# Shaping a minibinder interface with ribosomal protein L12

## The starting interface

The starting design is a 65-residue, three-helix minibinder that lays its second helix against the 50S ribosomal protein L12 of Nitzschia. All structures and changes in binding described here are computed predictions, not measurements.

Target sequence: MSEKVNKIIKELEVLSLLESVELVNSIEKLFKINSSNALTESTTIKNITKVEEIEEKTEFNLSLDEVPKNKKIPILKVIRSITGLGLKEVKELVDSAPKIIKESITKTIAEDMKKQIEDAGGKASLQ

Starting design: QSPVERAIRMIERLRARLTSPEAINAVDDLLYTLMVMEEDDPDEEAARNAYRADKARLERILAAQ

The predicted pose of the binder on its target:
């Protein structure tokens, strides 16, 4: 094997990844404790609180409508970023198009995701 | 087991050891390209081009660290 392959393995620093996972777990516990003490759980709905000013409906579904064959790879990458799902699950979603990939999201979020899909070469719509 | 399936497994092992978000994203891009190459009727030109770009990007990111 070339020296490049050995360098890649060294850079992987598996131990650093394990420490990062433990740190995330610690932050999650801290966040949970803070919620219990501060009773600030309602702050995560700040965008929702403005629904009453607008048209009655502020929840949208994002549909993936078209995946051109030559753009499938970039679209897969965007859908992974949007959904946070595993690689296999994302591939199944894209293969199932037309399909709703996100539900009950705000218009602003839905439009951003739609634009990302369109920039990758696909087609998406809000429902 | 096909050569592409072996490559996918090897690259998944590499991903599990990465700590840099840029490196992880580059590996994920490469995995998607390989998964598309495994399909029955892929766009071979698009997949081959994406593979070369994904691999080169990953190599640059890892070399820079």
């Amino acid at each position: 094997m070339s020296e490049k392959v050995n360098k890649i393995i060294k850079e992987l620093e598996v131990l650093s990844l394990l420490e990062s996972v433990e740190l995330v777990n610690s932050i999650e516990k801290l966040f949970k404790i803070n919620s219990s003490n501060a009773l600030t759980e309602s702050t995560t709905i700040k965008n929702i609180t403005k629904v009453e000013e607008i048209e009655e409906k502020t929840e949208f579904n994002l549909s993936l409508d078209e995946v051109p064959k030559n753009k499938k790879i970039p679209i897969l990458k965007v859908i992974r970023s949007i959904t946070g799902l595993g690689l296999k699950e994302v591939k199944e979603l894209v293969d199932s198009a037309p399909k709703i990939i996100k539900e009950s999201i705000t218009k602003t979020i839905a439009e951003d995701m739609k634009k990302q899909i369109e920039d990758a070469g696909g087609k998406a719509s809000l429902q | 087991q096909s050569p592409v399936e072996r490559a996918i497994r090897m690259i998944e092992r590499l991903r599990a050891r990465l700590t840099s978000p840029e490196a992880i994203n580059a590996v994920d891009d490469l995995l998607y390209t390989l998964m598309v190459m495994e399909e029955d009727d892929p766009d071979e030109e698009a997949a081959r081009n994406a593979y070369r770009a994904d691999k080169a990007r990953l190599e640059r990111i890892l070399a820079a660290q």

At the centre of binder helix 2, Tyr32 rests against target Leu76, Lys77, Arg80, Leu87 and Val90. Binder Leu31 and Met35 cover target Leu87, while binder Thr33, Val36 and Ala50 gather around target Ile73. Salt bridges border this patch, joining binder Asp28, Glu39, Asp41 and Asp54 to basic target side chains.

Each candidate makes substitutions in the best binder so far, called the reference, and is compared with it. Substitutions carry forward only when a candidate becomes the new reference.

## Helix 2 and the adjoining loop

The first candidate combines Arg17 to Lys, Leu18 to Lys, Met35 to Phe and Asp41 to Pro, and it ranks worse. In the reference, Met35 lies against target Leu87 and Lys91, and loop residue Asp41 holds target Lys69 through a salt bridge and a backbone hydrogen bond. Proline cannot supply that charge, but the candidate has no reliably modelled pose, so the cause is uncertain.

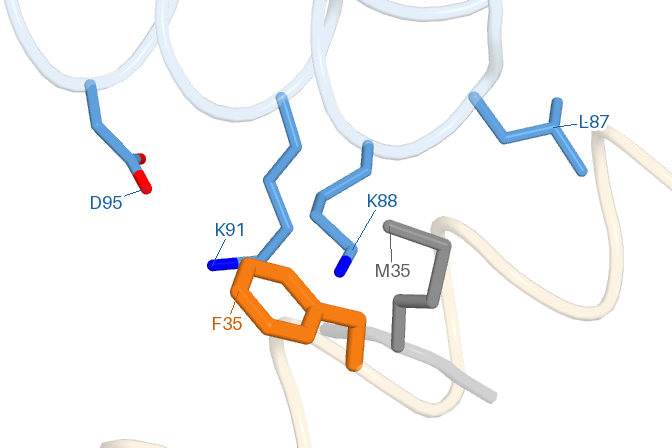
Met35 to Phe, overlaid on the reference pose, with the old side chain gray, the new one orange and target Leu87, Lys88, Lys91 and Asp95 blue. In every panel, a dashed line is a polar contact in that particular model; some don't hold up in repeat predictions, and the text doesn't count them.

With Leu18 to Phe, Asp41 to Leu, Asp43 to Asn and Gln65 to Asn, predicted binding is sharply reduced. Both aspartates originally meet target Lys69, whereas the other two positions make no lasting contact. Removing these charges may be responsible, although the candidate cannot be placed with confidence.

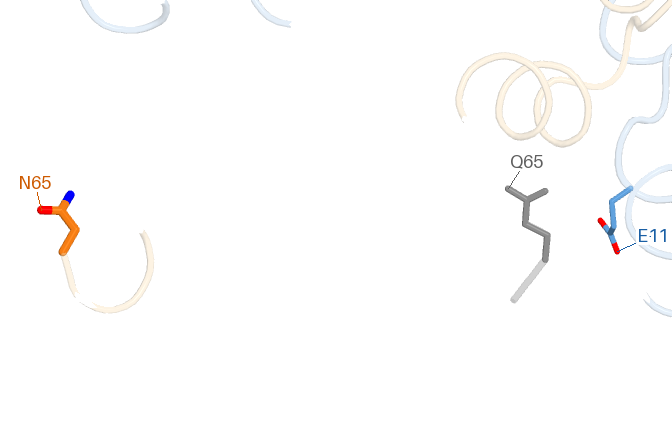
Gln65 to Asn, overlaid on the reference pose, near target Glu11.

Tyr32 to Leu, made alone, comes out far ahead in the prediction and becomes the reference. Leucine keeps the contacts with target Leu76, Lys77, Leu87 and Val90, dropping that with Arg80 as the binder shifts. A smaller aliphatic side chain probably fits this largely hydrophobic surface better than a rigid ring bearing a hydroxyl.

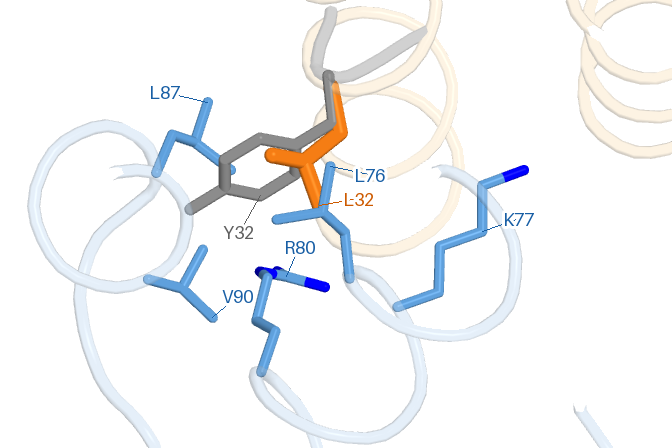
Tyr32 to Leu in the new pose, among target Leu76, Lys77, Arg80, Leu87 and Val90.

Leu32 to Ile, Val36 to Ile, Pro42 to Gln and Arg52 to Phe together rank far worse. The binder sits differently: Ile32 exchanges target Val90 for Arg80, Ile36 reaches beyond target Ile73 to Lys72 and Leu76, and position 52 leaves target Ile33. Branching near the backbone at 32, or extra bulk at 36, may unseat the helix.

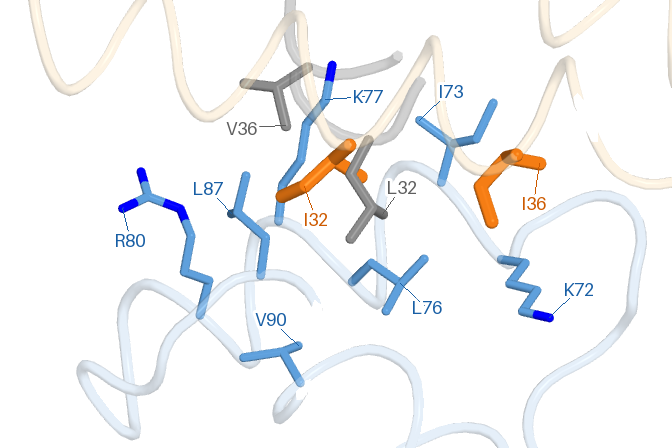
Leu32 to Ile and Val36 to Ile, with target residues including Ile73, Leu76, Leu87 and Val90.

The candidate bearing Met37 to Lys, Asp43 to Thr, Arg52 to Met and Lys55 to Asn falls far behind in the prediction. In the reference, Asp43 touches target Lys69 and Asn70, and binder Arg52 touches target Ile33. Losing an acid and adding a lysine around the loop could be unfavourable beside a basic surface, but no dependable pose supports this.

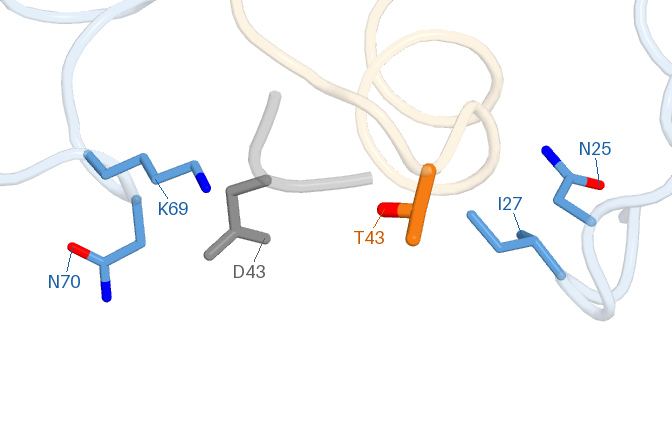
Asp43 to Thr, overlaid on the reference pose, with target Asn25, Ile27, Lys69 and Asn70.

Combining Leu14 to Phe, Glu22 to Pro, Leu32 to Arg and Glu45 to Ala greatly reduces predicted binding. Leu14 previously meets target Leu12, and binder Leu32 occupies the central patch. Arginine there would bring positive charge close to target Lys77 and Arg80, a plausible penalty, though the new placement is unresolved.

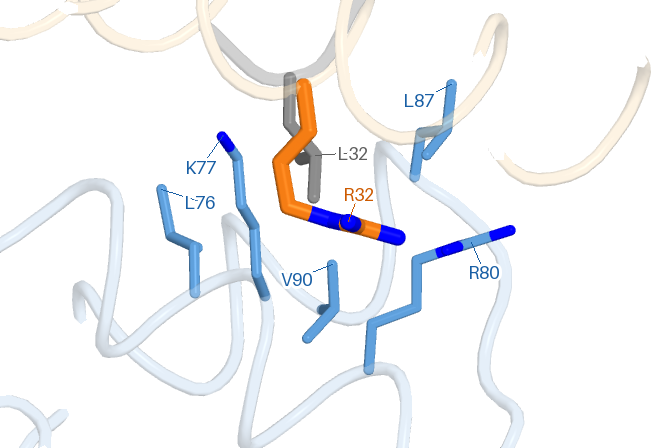
Leu32 to Arg, overlaid on the reference pose, among target Leu76, Lys77, Arg80, Leu87 and Val90.

## The central patch and its charged border

Asn25 to Asp, Glu44 to Pro, Ala47 to Val and Glu59 to Lys leave predicted binding essentially unchanged, and the reference stands. Asn25 hydrogen-bonds to target Arg80, whereas the aspartate forms a salt bridge and a backbone hydrogen bond with it. The other positions make little or no contact. An added salt bridge thus does not guarantee a better rank.

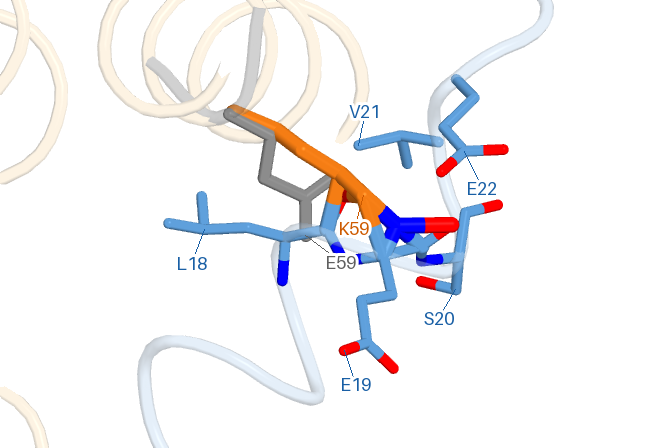
Glu59 to Lys in the new pose, near target Leu18 through Glu22.

A candidate with Ala7 to Leu, Leu32 to Phe, Glu44 to Ile and Ala53 to Ser ranks far worse. Only position 32 steadily touches the target, and phenylalanine keeps leucine's partners while adding target Arg80 in a different pose. These are the contacts tyrosine makes, suggesting again that a ring fits poorly, although the substitution is not isolated.

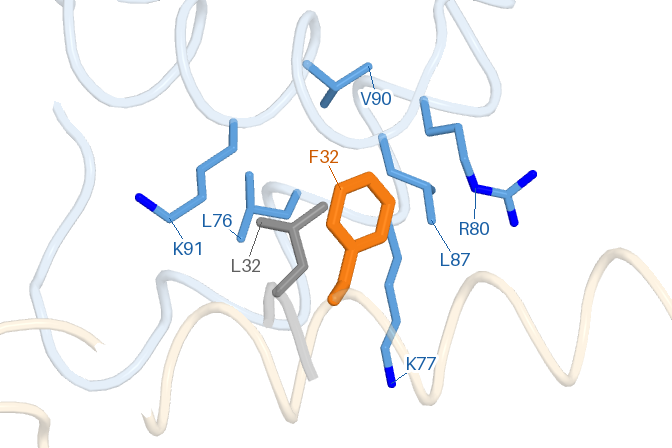
Leu32 to Phe, with target Leu76, Lys77, Arg80, Leu87, Val90 and Lys91.

After Asp28 to Gly, Val36 to Ala, Met37 to Ile and Glu45 to Met, predicted binding is much reduced. Gly28 loses the salt bridge to target Arg80 and only grazes target Leu87, while binder Ala36 still meets target Ile73. As the binder shifts, its Met35 leaves target Lys91, and target Lys72 pairs with binder Asp40 instead of Glu39. Glycine may also destabilise helix 2.

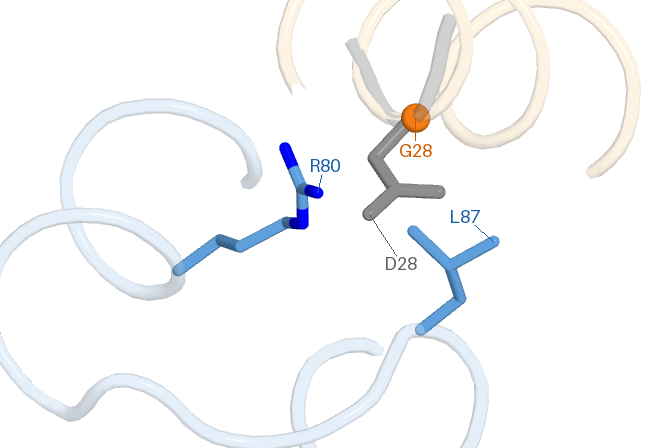
Asp28 to Gly in the new pose, beside target Arg80 and Leu87.

On its own, Glu39 to Leu comes out behind in the prediction. The loop glutamate bridges target Lys72 and Lys91, despite lying near target Asp95. Leucine retains only packing against Lys91, and the pose changes. The salt bridges appear to be worth more than relief from the neighbouring like charge.

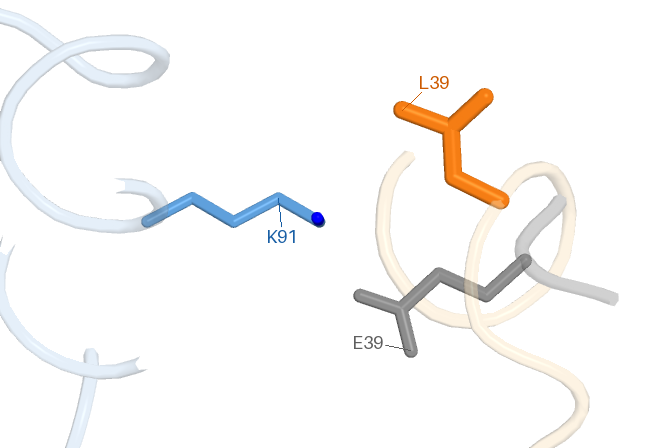
Glu39 to Leu in the new pose, beside target Lys91.

## Helix 3 and the polar contacts

Gln1 to Ser, Asn25 to Asp, Arg48 to Met and Lys55 to Arg improve predicted binding, and all four enter the reference. Where Lys55 only brushes target Ser16, arginine lies against target Leu15 and hydrogen-bonds to its backbone, as its long side chain and guanidinium donors allow. Binder Asp25 again bridges to target Arg80, and positions 1 and 48 lack steady contacts. Because Asp25 also appears in an earlier candidate without net gain, Arg55 is a plausible contributor, but neither is tested alone.

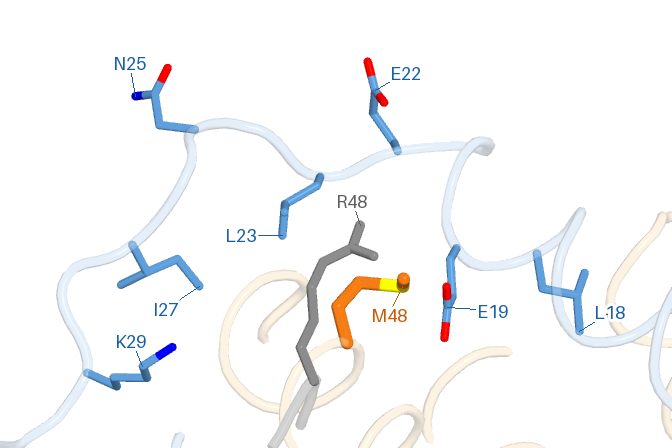
Arg48 to Met, with target residues including Leu18, Glu19, Glu22 and Leu23.

With Glu39 to Lys, Ala46 to Ser, Asp54 to Glu and Leu58 to Val, the design ranks far worse. Lys39 disengages from target Lys72 and Lys91, presumably repelled, and binder Asp40 takes over those salt bridges. Binder Glu54 preserves the bridge to target Lys77, but binder Thr33 loses its hydrogen bond there, and Ser46 scarcely reaches target Asn70. The result is consistent with a preference for an acid at 39.

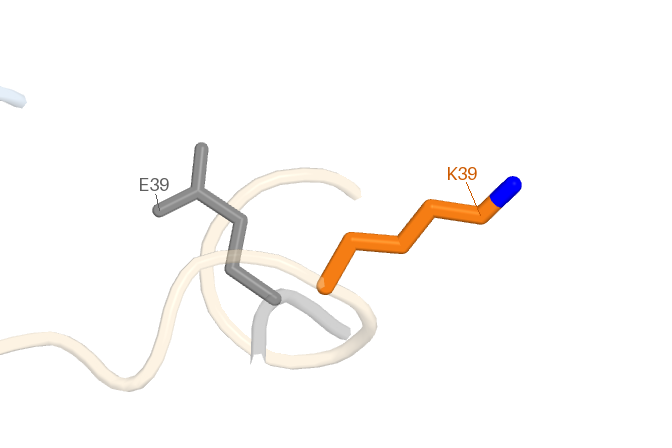
Glu39 to Lys in the new pose, with no target residue close enough to draw.

Arg17 to Lys, Val36 to Leu, Asp41 to Pro and Arg52 to Lys put the candidate far behind in the prediction. Pro41 forfeits both polar links to target Lys69. Binder Leu36, like isoleucine earlier, spreads from target Ile73 onto Lys72 and Leu76, and binder Glu39 loses its bridge to target Lys72. Either crowding at 36 or a loosened loop could account for the decline.

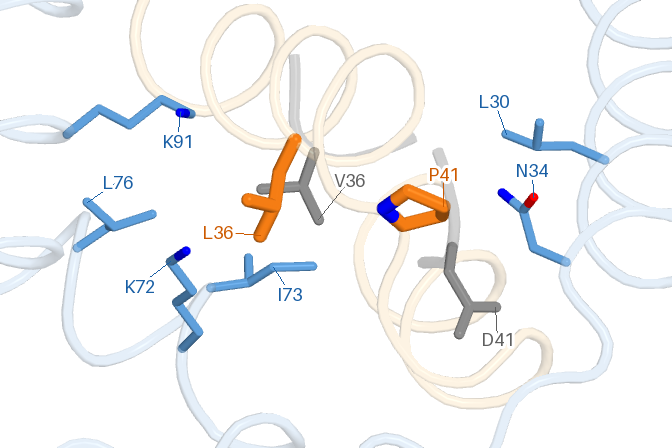
Val36 to Leu and Asp41 to Pro in the new pose, with target residues including Lys72, Ile73, Leu76 and Lys91.

For Asp25 to His, Glu39 to Tyr, Glu45 to Asp and Asp54 to Asn, predicted binding is strongly reduced. These substitutions remove acids that pair with target Arg80, Lys72, Lys91 and Lys77. No trustworthy pose emerges, so lost charge complementarity remains an inference.

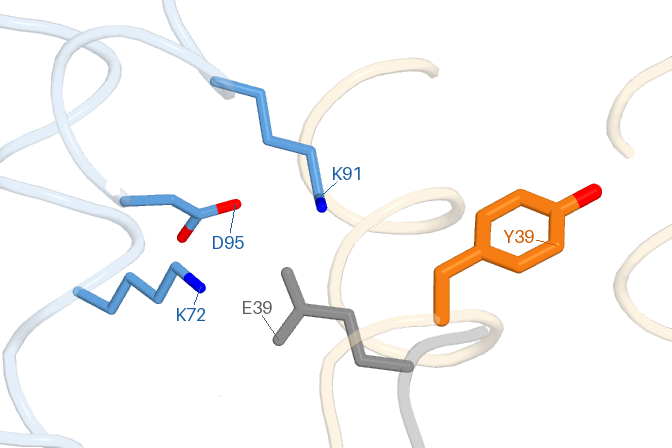
Glu39 to Tyr, overlaid on the reference pose, with target Lys72, Lys91 and Asp95.

Val27 to Ala ranks about level with the reference and is not retained. Neither side chain makes persistent contact with the target, which may explain why this helix 2 position tolerates trimming.

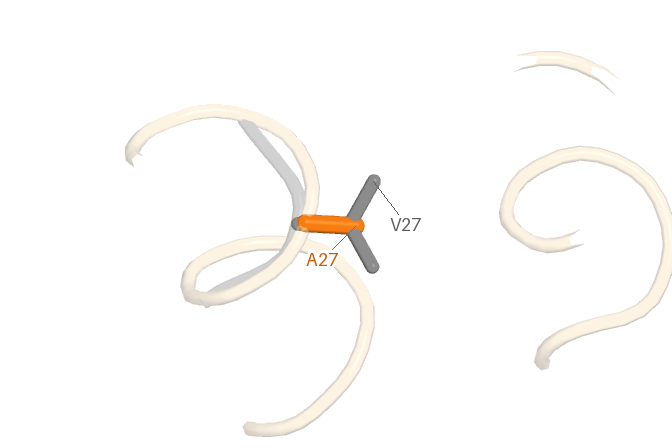
Val27 to Ala in the new pose, with no target residue near enough to show.

Together, Asp29 to Glu, Thr33 to Asp, Asp43 to Trp and Arg55 to Leu rank far worse. Glu29 loses the bridge to target Arg80, while binder Asp33 gains one to target Lys77 but leaves target Ile73. Binder Trp43 abandons target Lys69 and Asn70, and binder Leu55 trades target Leu15 for Ser20 and Leu23. The new contacts apparently fail to compensate for these scattered losses.

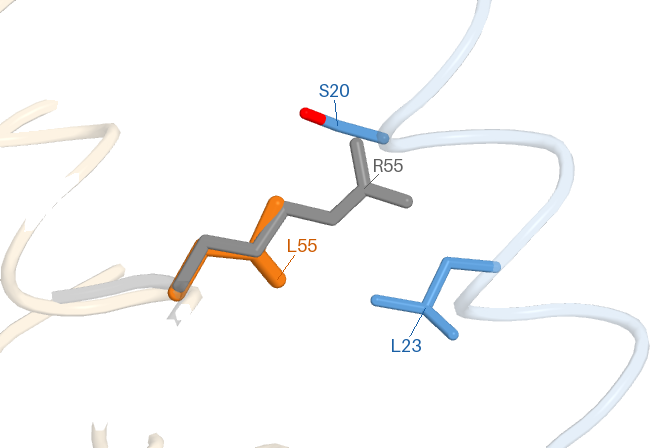
Arg55 to Leu in the new pose, beside target Ser20 and Leu23.

Arg17 to Lys, Asp29 to Asn, Glu45 to Asp and Tyr51 to Ile reduce predicted binding. Asn29 replaces a salt bridge to target Arg80 with a hydrogen bond, binder Ile51 no longer reaches target Leu15, and binder Ala46 slips off target Asn70. Both the missing charge and the shorter reach may contribute.

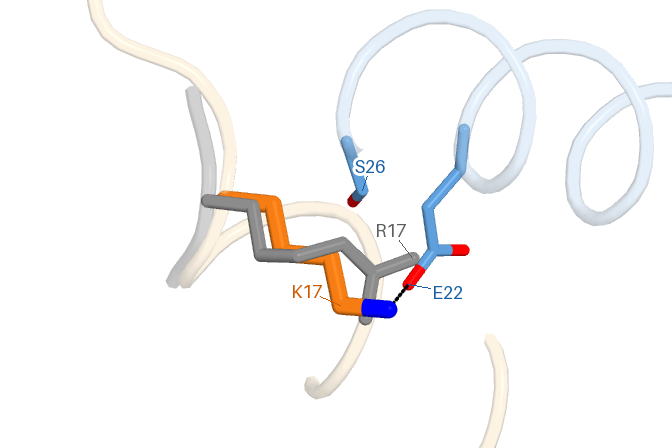
Arg17 to Lys in the new pose, with target Glu22 and Ser26.

## The interface as a whole

The best design carries Gln1 to Ser, Asn25 to Asp, Tyr32 to Leu, Arg48 to Met and Lys55 to Arg. It ranks far better than the start, and its interface is confidently predicted.

Final design: SSPVERAIRMIERLRARLTSPEAIDAVDDLLLTLMVMEEDDPDEEAAMNAYRADRARLERILAAQ

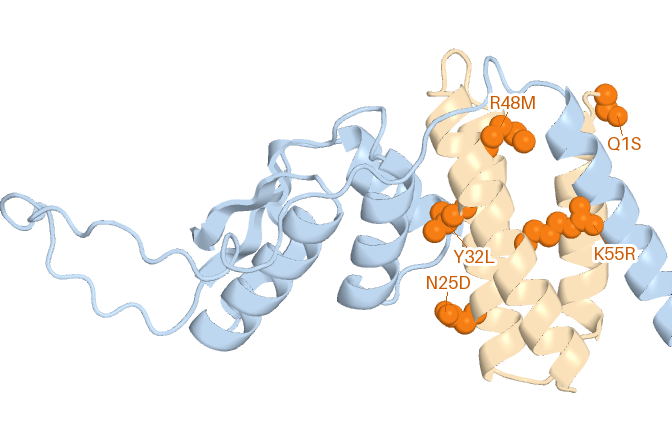
The final complex, with the target pale blue, the binder pale orange and side chains that differ from the start as orange spheres.

The predictions favour a compact aliphatic centre on binder helix 2. Leucine at 32, against target Leu76 and Leu87, has the clearest support. Binder Leu31 and Met35 also cover target Leu87, while binder Thr33, Val36 and Ala50 meet target Ile73.

Around this centre they favour acids facing the target's basic residues: aspartates at binder positions 25, 28 and 29 for target Arg80, at 41 for target Lys69 and at 54 for target Lys77, and glutamate at 39 for target Lys72 and Lys91. Of these, only Glu39 is tested in isolation. On helix 3, binder Tyr51 and Arg55 extend the interface to target Leu15.

The predictions argue most directly against tyrosine at 32 and leucine at 39. Less certainly, because the evidence comes from combined substitutions, they also disfavour phenylalanine, isoleucine or arginine at 32, resizing Val36, glycine at 28, and removing the acids that border the hydrophobic patch.